User: The target is a bacterial NUDIX domain-containing protein: MVARLNRLRWRLSRPLTVGVRLILVKGHAVLLIKHSYGRHWYLPGGGVKKGETLEEAARREALEEVGAMLGPLRLFGVYSNFIEHKSDHVVVFACEEFTLTPTRTREIEAVRSFDLDHLPDDLSPGTRRRLQEYLAGGPPAAGNW

The starting antibody Fv, numbered sequentially along each chain, is: VH: QVQLQESGPGLVAPSQSLSITCTVSGFSLKNSVINWVRQPPGKGLEWLGMIILDEKTYYNSALKSRLSISKDNSKSQVFLKMNSLHTDDTARYYCARQYRYKLEYWGQGTTLTVSS VL: DIVLTQSPASLSASVGETVTITCRASGNIDKRLAWYQQKQGKSPQLLVYSASNLADGVPSRFSGSGSGTQYSLKINSLQPEDFGSYYCQHVYSWPNTFGGGTKLEIK

Computed backbone of the complex, before any changes:
Amino acid sequence: MVARLNRLRWRLSRPLTVGVRLILVKGHAVLLIKHSYGRHWYLPGGGVKKGETLEEAARREALEEVGAMLGPLRLFGVYSNFIEHKSDHVVVFACEEFTLTPTRTREIEAVRSFDLDHLPDDLSPGTRRRLQEYLAGGPPAAGNW
Amino acid sequence: QVQLQESGPGLVAPSQSLSITCTVSGFSLKNSVINWVRQPPGKGLEWLGMIILDEKTYYNSALKSRLSISKDNSKSQVFLKMNSLHTDDTARYYCARQYRYKLEYWGQGTTLTVSS
Amino acid sequence: DIVLTQSPASLSASVGETVTITCRASGNIDKRLAWYQQKQGKSPQLLVYSASNLADGVPSRFSGSGSGTQYSLKINSLQPEDFGSYYCQHVYSWPNTFGGGTKLEIK
Repeated sequence: MVARLNRLRWRLSRPLTVGVRLILVKGHAVLLIKHSYGRHWYLPGGGVKKGETLEEAARREALEEVGAMLGPLRLFGVYSNFIEHKSDHVVVFACEEFTLTPTRTREIEAVRSFDLDHLPDDLSPGTRRRLQEYLAGGPPAAGNW
Repeated sequence: QVQLQESGPGLVAPSQSLSITCTVSGFSLKNSVINWVRQPPGKGLEWLGMIILDEKTYYNSALKSRLSISKDNSKSQVFLKMNSLHTDDTARYYCARQYRYKLEYWGQGTTLTVSS
Repeated sequence: DIVLTQSPASLSASVGETVTITCRASGNIDKRLAWYQQKQGKSPQLLVYSASNLADGVPSRFSGSGSGTQYSLKINSLQPEDFGSYYCQHVYSWPNTFGGGTKLEIK
């Protein structure tokens, strides 16, 4: 009884999470991912683990999801996303120097480079906003995803 | 091939409104950053504003009460509108595509003359 | 708004000379500065971006430098095709203002 009520409260709790996303551009093309269970193209990235710096998380996610070994990272912006049951804060880094090695996970259906002049129609809205901001220049931002 | 081309009315009377169209090709306008820049005869370049999302625009501070930038992605067109024209608005008007920290591709420009 | 003060406003030089044009910003722009060349009756053309990166196809006799609030464009060994107007622009913050321009004329 008590244990079930605590689990219900935890499911209804509003967790605060931090994630990272990566704008990986080489030449005039951006590297995007599509998950096996998703419909949209996204920036590579994921959640930050306990004891992990934001940069460590970005480098780990890049390697895991797209096989990218990153050079210098640049802070692009920090974005808040309030969806249903959680408050999620996303730190976006940009990187223009990286090398790729072949990698595959069962959760990633595709990794592709897209010309920034011809982005796909099924790009997630948050990814589209970040890429348009990337093309516009300006200082690092703080805002909504 | 990336191309931008401006078209406008050429001659407009003072106090009237201006609408100039930038027609683009060779890239997706939906995902692009477009700037407007003008140049009065014999004078320098003046940044007017830019559009990145359908609703997100940035304007020259001195002119923003008179400026409006919009676009129609399906027609590959960007629009510059300016109200309450003065003779000082006589200039060549350019649209340009921005990539990060540079205006890499420019249209040929179209001349607007504001005269009675 | 960041104001760019470009100097000189005009400059006369001979073919083969080396010239320098300066652009001073009213606040730090962290090398977010571009240089454009404009020949009479033509659209501006990008020469330099990010203070010191040459655009594709720009001859190596052009070079940009600077940081913080002080920037310059240097043209070594002027050629006949280099005469025209030059503009700096910052792309650090909005509005993305231009400098007043420098007209480079043949002596």

Reply: All structures and binding outcomes here are computational predictions, and none has been measured.

User: Rate asparagine in place of VH Arg97: is it predicted to help, hurt or be neutral?

Reply: It is predicted to hurt badly. VH Arg97, in CDR-H3, forms a salt bridge with target Asp117, whereas the asparagine design has no reliable pose. A shorter, uncharged side chain probably cannot replace that pairing. The starting Fv remains the parent sequence.

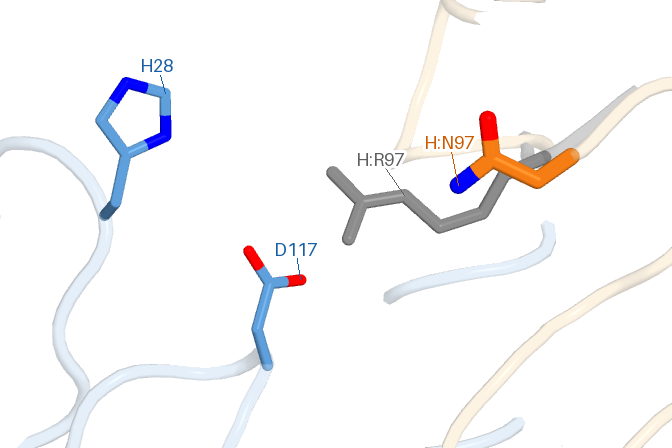
Asparagine (orange) in place of VH Arg97 (gray), with target His28 and Asp117 (blue). Only one of the repeated predictions is pictured each time, with dashes for its possible hydrogen bonds; the text follows the consensus of the predictions, so the two can differ.

User: Comment on whether asparagine, tyrosine and glycine in place of VH Gly26, Ile52 and Arg100, respectively, favour predicted binding.

Reply: They disfavour it in the model, so the parent sequence stays. VH Gly100 keeps a backbone hydrogen bond to target Leu135, but loses arginine's salt bridge to target Glu96, its hydrogen bond to target Tyr134 and its packing against both. VH Tyr52 rests against target Ala136, which isoleucine only grazes, while VH Asn26 makes no lasting contact. Losing arginine is a plausible cause, though no mutation is isolated.

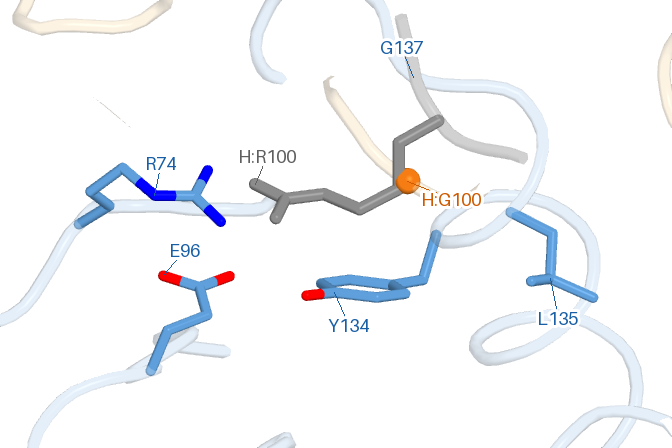
Glycine in place of VH Arg100, with target Arg74, Glu96, Tyr134 and Leu135.

User: Is predicted binding worse with tyrosine in place of VH Phe27?

Reply: No, it is computed to be about equivalent. This CDR-H1 phenylalanine skims target Asp117 and His118, and tyrosine skims only Asp117. The added hydroxyl apparently finds no partner, and the mutation is not kept.

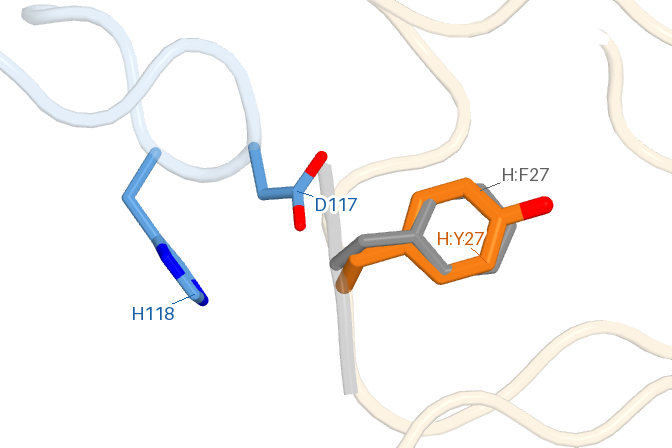
Tyrosine in place of VH Phe27, with target Asp117 and His118.

User: How does modelled engagement change with serine in place of VH Lys30, tyrosine in place of VH Arg100 and leucine in place of VL Tyr92?

Reply: Predicted engagement weakens greatly, and the design is dropped. In the parent sequence, VH Lys30 lies against target Arg128, VH Arg100 bonds with target Glu96, Tyr134 and Leu135, and VL Tyr92 brushes target Gly138 and Pro139. The new design cannot be placed with confidence, so its contacts are unknown and the blame cannot be divided.

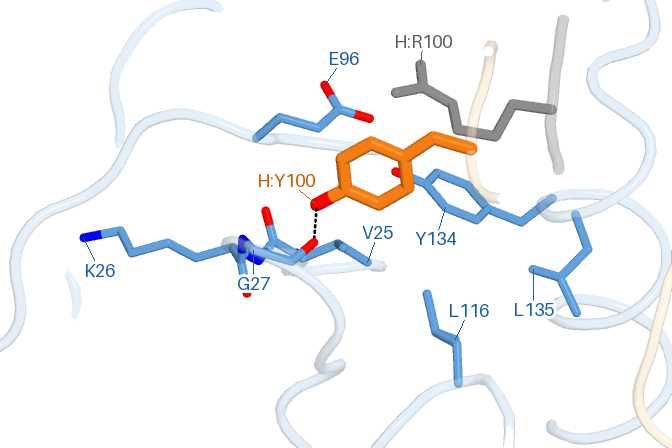
Tyrosine in place of VH Arg100, with target Glu96, Leu116, Tyr134 and Leu135.

User: With asparagine in place of VL Ser93, is the antibody expected to lose grip?

Reply: No, its predicted grip tightens. Serine at this CDR-L3 position has no consistent contact, while asparagine settles against Pro139 in a target loop. The slightly longer side chain probably closes a gap to the proline ring. This design becomes the parent sequence.

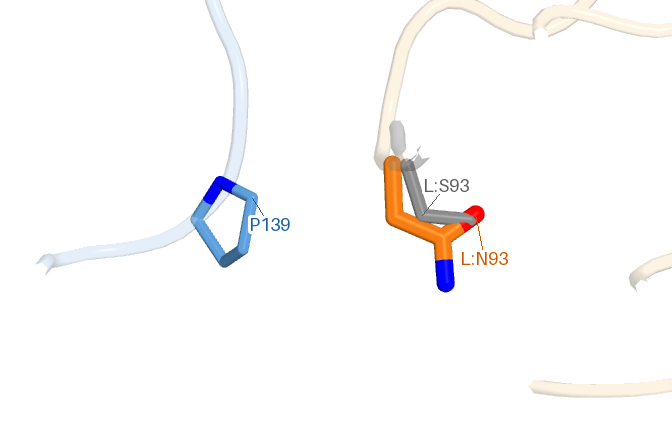
Asparagine in place of VL Ser93, with target Pro139.

User: Does a design with valine in place of VH Tyr99, tyrosine in place of VH Arg100 and histidine in place of VL Trp94 retain less predicted affinity?

Reply: Yes, it is predicted to retain far less. VH Tyr99 normally nestles among target His28, Leu116 and Leu135, VH Arg100 pairs with target Glu96, and VL Trp94 covers target Gly138. No dependable pose emerges after the mutations. Shrinking aromatic side chains while removing a charge may cost too much of the interface. The parent sequence stands.

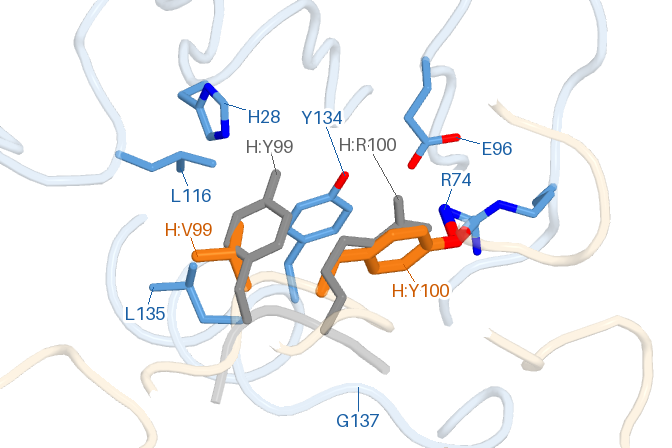
Valine and tyrosine in place of VH Tyr99 and Arg100, with target His28, Glu96, Leu116, Tyr134 and Leu135.

User: Rate tyrosine in place of VH Lys102: helpful, harmful or neutral?

Reply: Neutral, by prediction. Neither residue holds a contact with the target. VL Trp94 gains packing and a hydrogen bond to the backbone of target Ala136, but without overall benefit, so lysine stays.

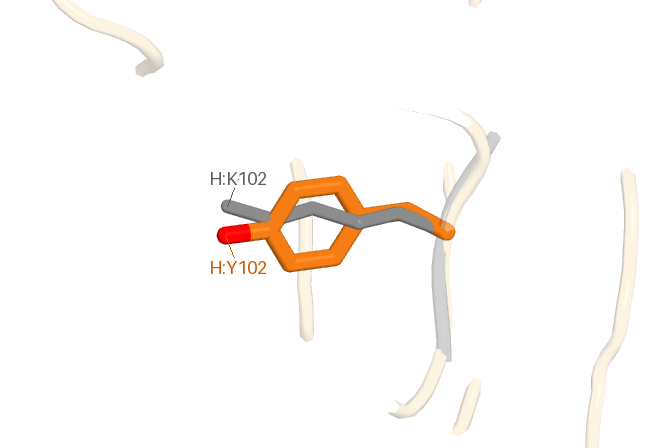
Tyrosine in place of VH Lys102, with no target residue near enough to show.

User: Do glutamate, tyrosine and glutamine in place of VH Asp54, Arg97 and Tyr99 favour or disfavour predicted binding?

Reply: They strongly disfavour it in the model and are discarded. VH Asp54 only grazes target Gln132, so the likelier causes are removing the charge that pairs with target Asp117 and the ring that meets target His28, Leu116 and Leu135. That is an inference, since this design has no trustworthy pose.

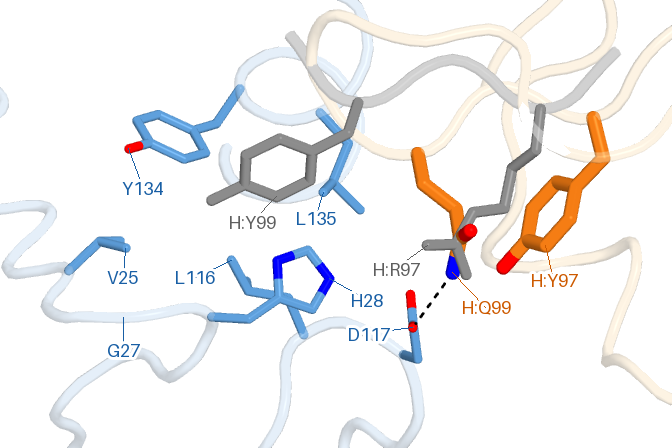
Tyrosine and glutamine in place of VH Arg97 and Tyr99, with target His28, Leu116, Asp117 and Leu135.

User: Is predicted binding worse with proline in place of VH Ser28, asparagine in place of VH Gln98 and phenylalanine in place of VL Val91?

Reply: No, it is predicted to be better, and all three enter the parent sequence. The contacts do not explain why. VH Gln98 presses against target Ala136 and hydrogen-bonds to its backbone, whereas asparagine merely brushes it and target Leu135. VH Pro28, like serine, skims target Asp117, and the faint contact at VL position 91 moves from target Gly138 to Gly137. Proline might stiffen CDR-H1, but no single mutation can take the credit.

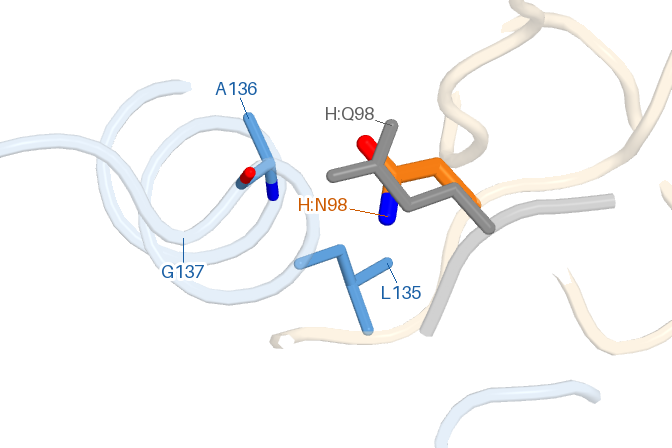
Asparagine in place of VH Gln98, with target Leu135, Ala136 and Gly137.

User: How does valine in place of VH Tyr99, on its own, change modelled engagement?

Reply: It weakens predicted engagement sharply. Tyrosine fits against target His28, Leu116 and Leu135 and, in this parent sequence, hydrogen-bonds to the backbone of target Gly27. Valine scarcely reaches target His28, Asp117 and Leu135. Hydrophobicity alone seems insufficient without the ring's reach and broad surface. Tyrosine stays.

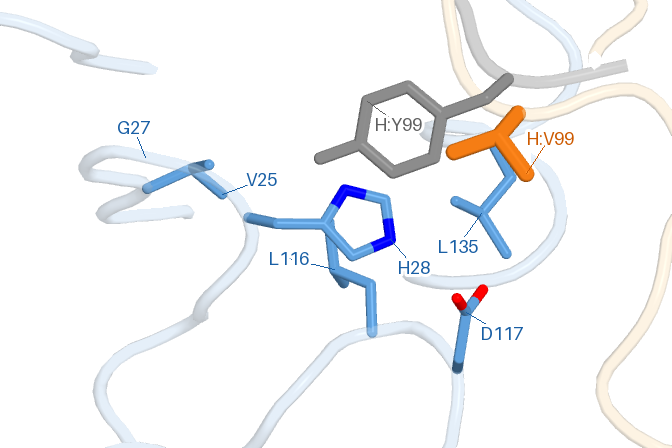
Valine in place of VH Tyr99, with target Gly27, His28, Leu116 and Leu135.

User: Is the antibody expected to lose grip with aspartate in place of VH Glu104?

Reply: No, its predicted grip stays about the same. The shorter acid gives up a marginal contact with target His28. Elsewhere, gains and losses may cancel: for example, VH Lys56 gains a salt bridge to target Glu133, while VH Tyr99 loses its bond to target Gly27. The parent sequence is unchanged.

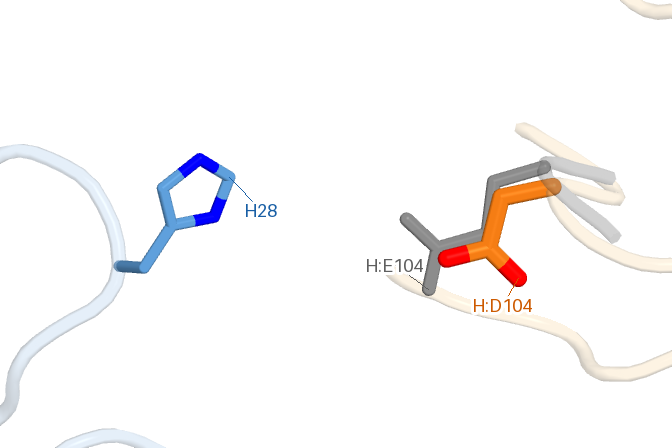
Aspartate in place of VH Glu104, with target His28.

User: Does a design with glycine in place of VH Lys30 retain less predicted affinity?

Reply: Yes, it is computed to retain less, so lysine stays. The backbone hydrogen bond to target Gln132 survives, and a positive charge near target Arg128 disappears, which might seem helpful. The contacts therefore do not account for the loss. Glycine may make CDR-H1 too flexible.

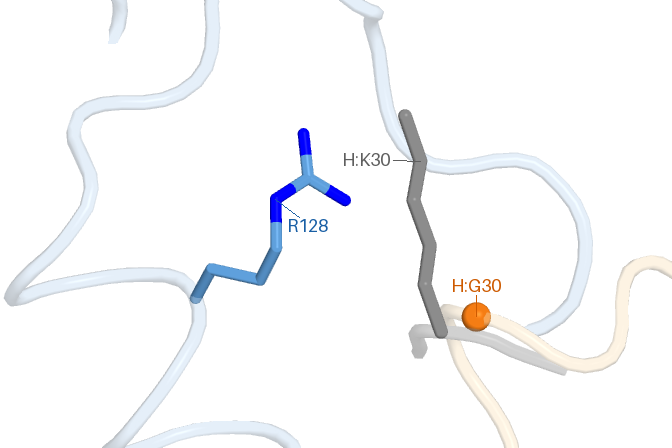
Glycine in place of VH Lys30, with target Arg128.

User: Rate asparagine in place of VH Leu53: does it help, hurt or do neither?

Reply: It is predicted to help, and joins the parent sequence. This CDR-H2 leucine lies across the target helix at Arg129, Gln132 and Glu133, with a backbone hydrogen bond to Gln132. Asparagine touches them only lightly, but the backbones of VH Ser32 and Ile52 now bond to target Gln132, and VH Lys30 leans on target Arg128. Although VH Tyr99 loses its bond to target Gly27, the smaller, polar residue may let the loops seat better on this polar surface.

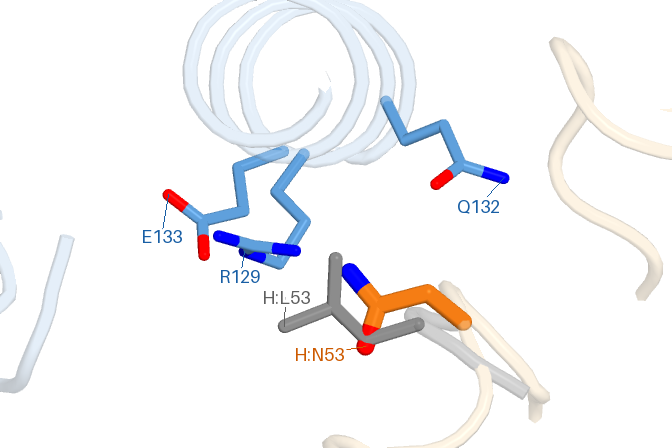
Asparagine in place of VH Leu53, with target Arg129, Gln132 and Glu133.

User: Comment on whether serine in place of VH Leu29, isoleucine in place of VH Val33 and phenylalanine in place of VL Trp94 favour predicted binding.

Reply: They heavily disfavour predicted binding, and none is kept. VH Ile33 lacks valine's packing against target Leu135, VL Phe94 lacks tryptophan's against target Gly137, and VH Ser29 loses a faint touch on target Gln132. The backbone bonds from VH Ser32 and Ile52 to that glutamine also vanish. New contacts, including a salt bridge from VH Lys30 to target Asp121, do not compensate. Together the mutations may shift the loops along the helix.

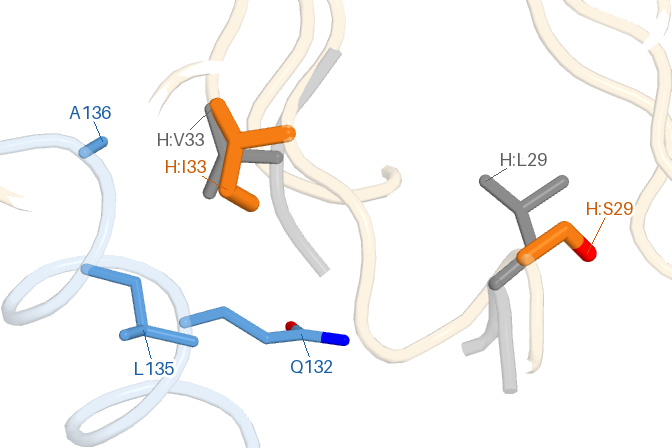
Serine and isoleucine in place of VH Leu29 and Val33, with target Gln132, Leu135 and Ala136.

User: Is predicted binding worse with leucine in place of VL Arg32?

Reply: No, it is modelled as roughly equivalent. Leucine removes a like charge near target Arg74 but makes no stable contact itself, and VH Arg100 regains a salt bridge to target Glu96 that the parent sequence now lacks. Neither change appears decisive, so arginine stays.

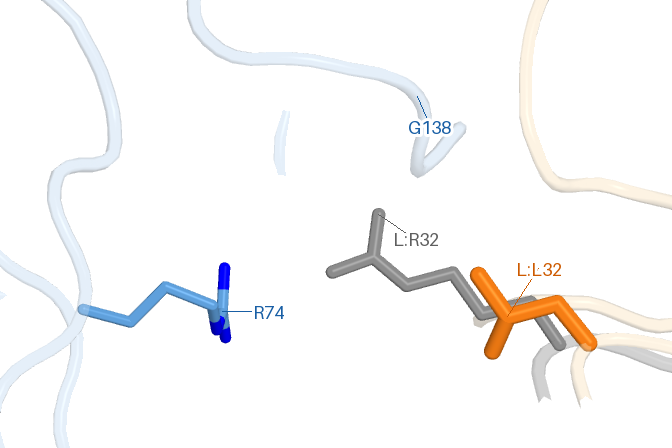
Leucine in place of VL Arg32, with target Arg74 and Gly138.

User: Which design is best overall, and what does this target want?

Reply: The best carries VH Pro28, Asn53 and Asn98 with VL Phe91 and Asn93. It is predicted to bind far better than the start, with a confidently modelled interface.

Its sequence is: VH: QVQLQESGPGLVAPSQSLSITCTVSGFPLKNSVINWVRQPPGKGLEWLGMIINDEKTYYNSALKSRLSISKDNSKSQVFLKMNSLHTDDTARYYCARNYRYKLEYWGQGTTLTVSS VL: DIVLTQSPASLSASVGETVTITCRASGNIDKRLAWYQQKQGKSPQLLVYSASNLADGVPSRFSGSGSGTQYSLKINSLQPEDFGSYYCQHFYNWPNTFGGGTKLEIK

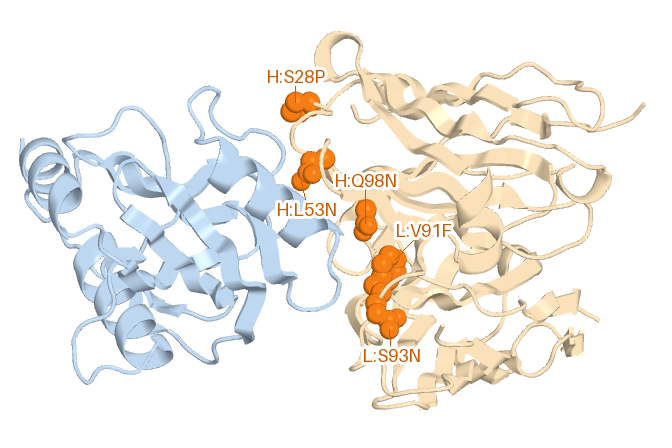
The whole final complex, with the target pale blue, the antibody pale orange and side chains that differ from the start as orange spheres.

The predictions favour a long, positive side chain at VH 97 for target Asp117 and a large aromatic at VH 99 for target His28, Leu116 and Leu135. They also support VH Arg100 against target Tyr134 and Leu135, compact VH Val33 against the helix, and broad VL Trp94 over target Gly137 to Pro139, though that evidence comes from combined mutations. Asparagine is preferred at VL 93, where it reaches target Pro139, and at VH 53, where it seems to let nearby backbones bond to target Gln132.

They argue against short replacements for VH Arg97 or Tyr99 and against glycine in place of VH Lys30. Removing a like charge or adding a contact does not by itself ensure better predicted binding.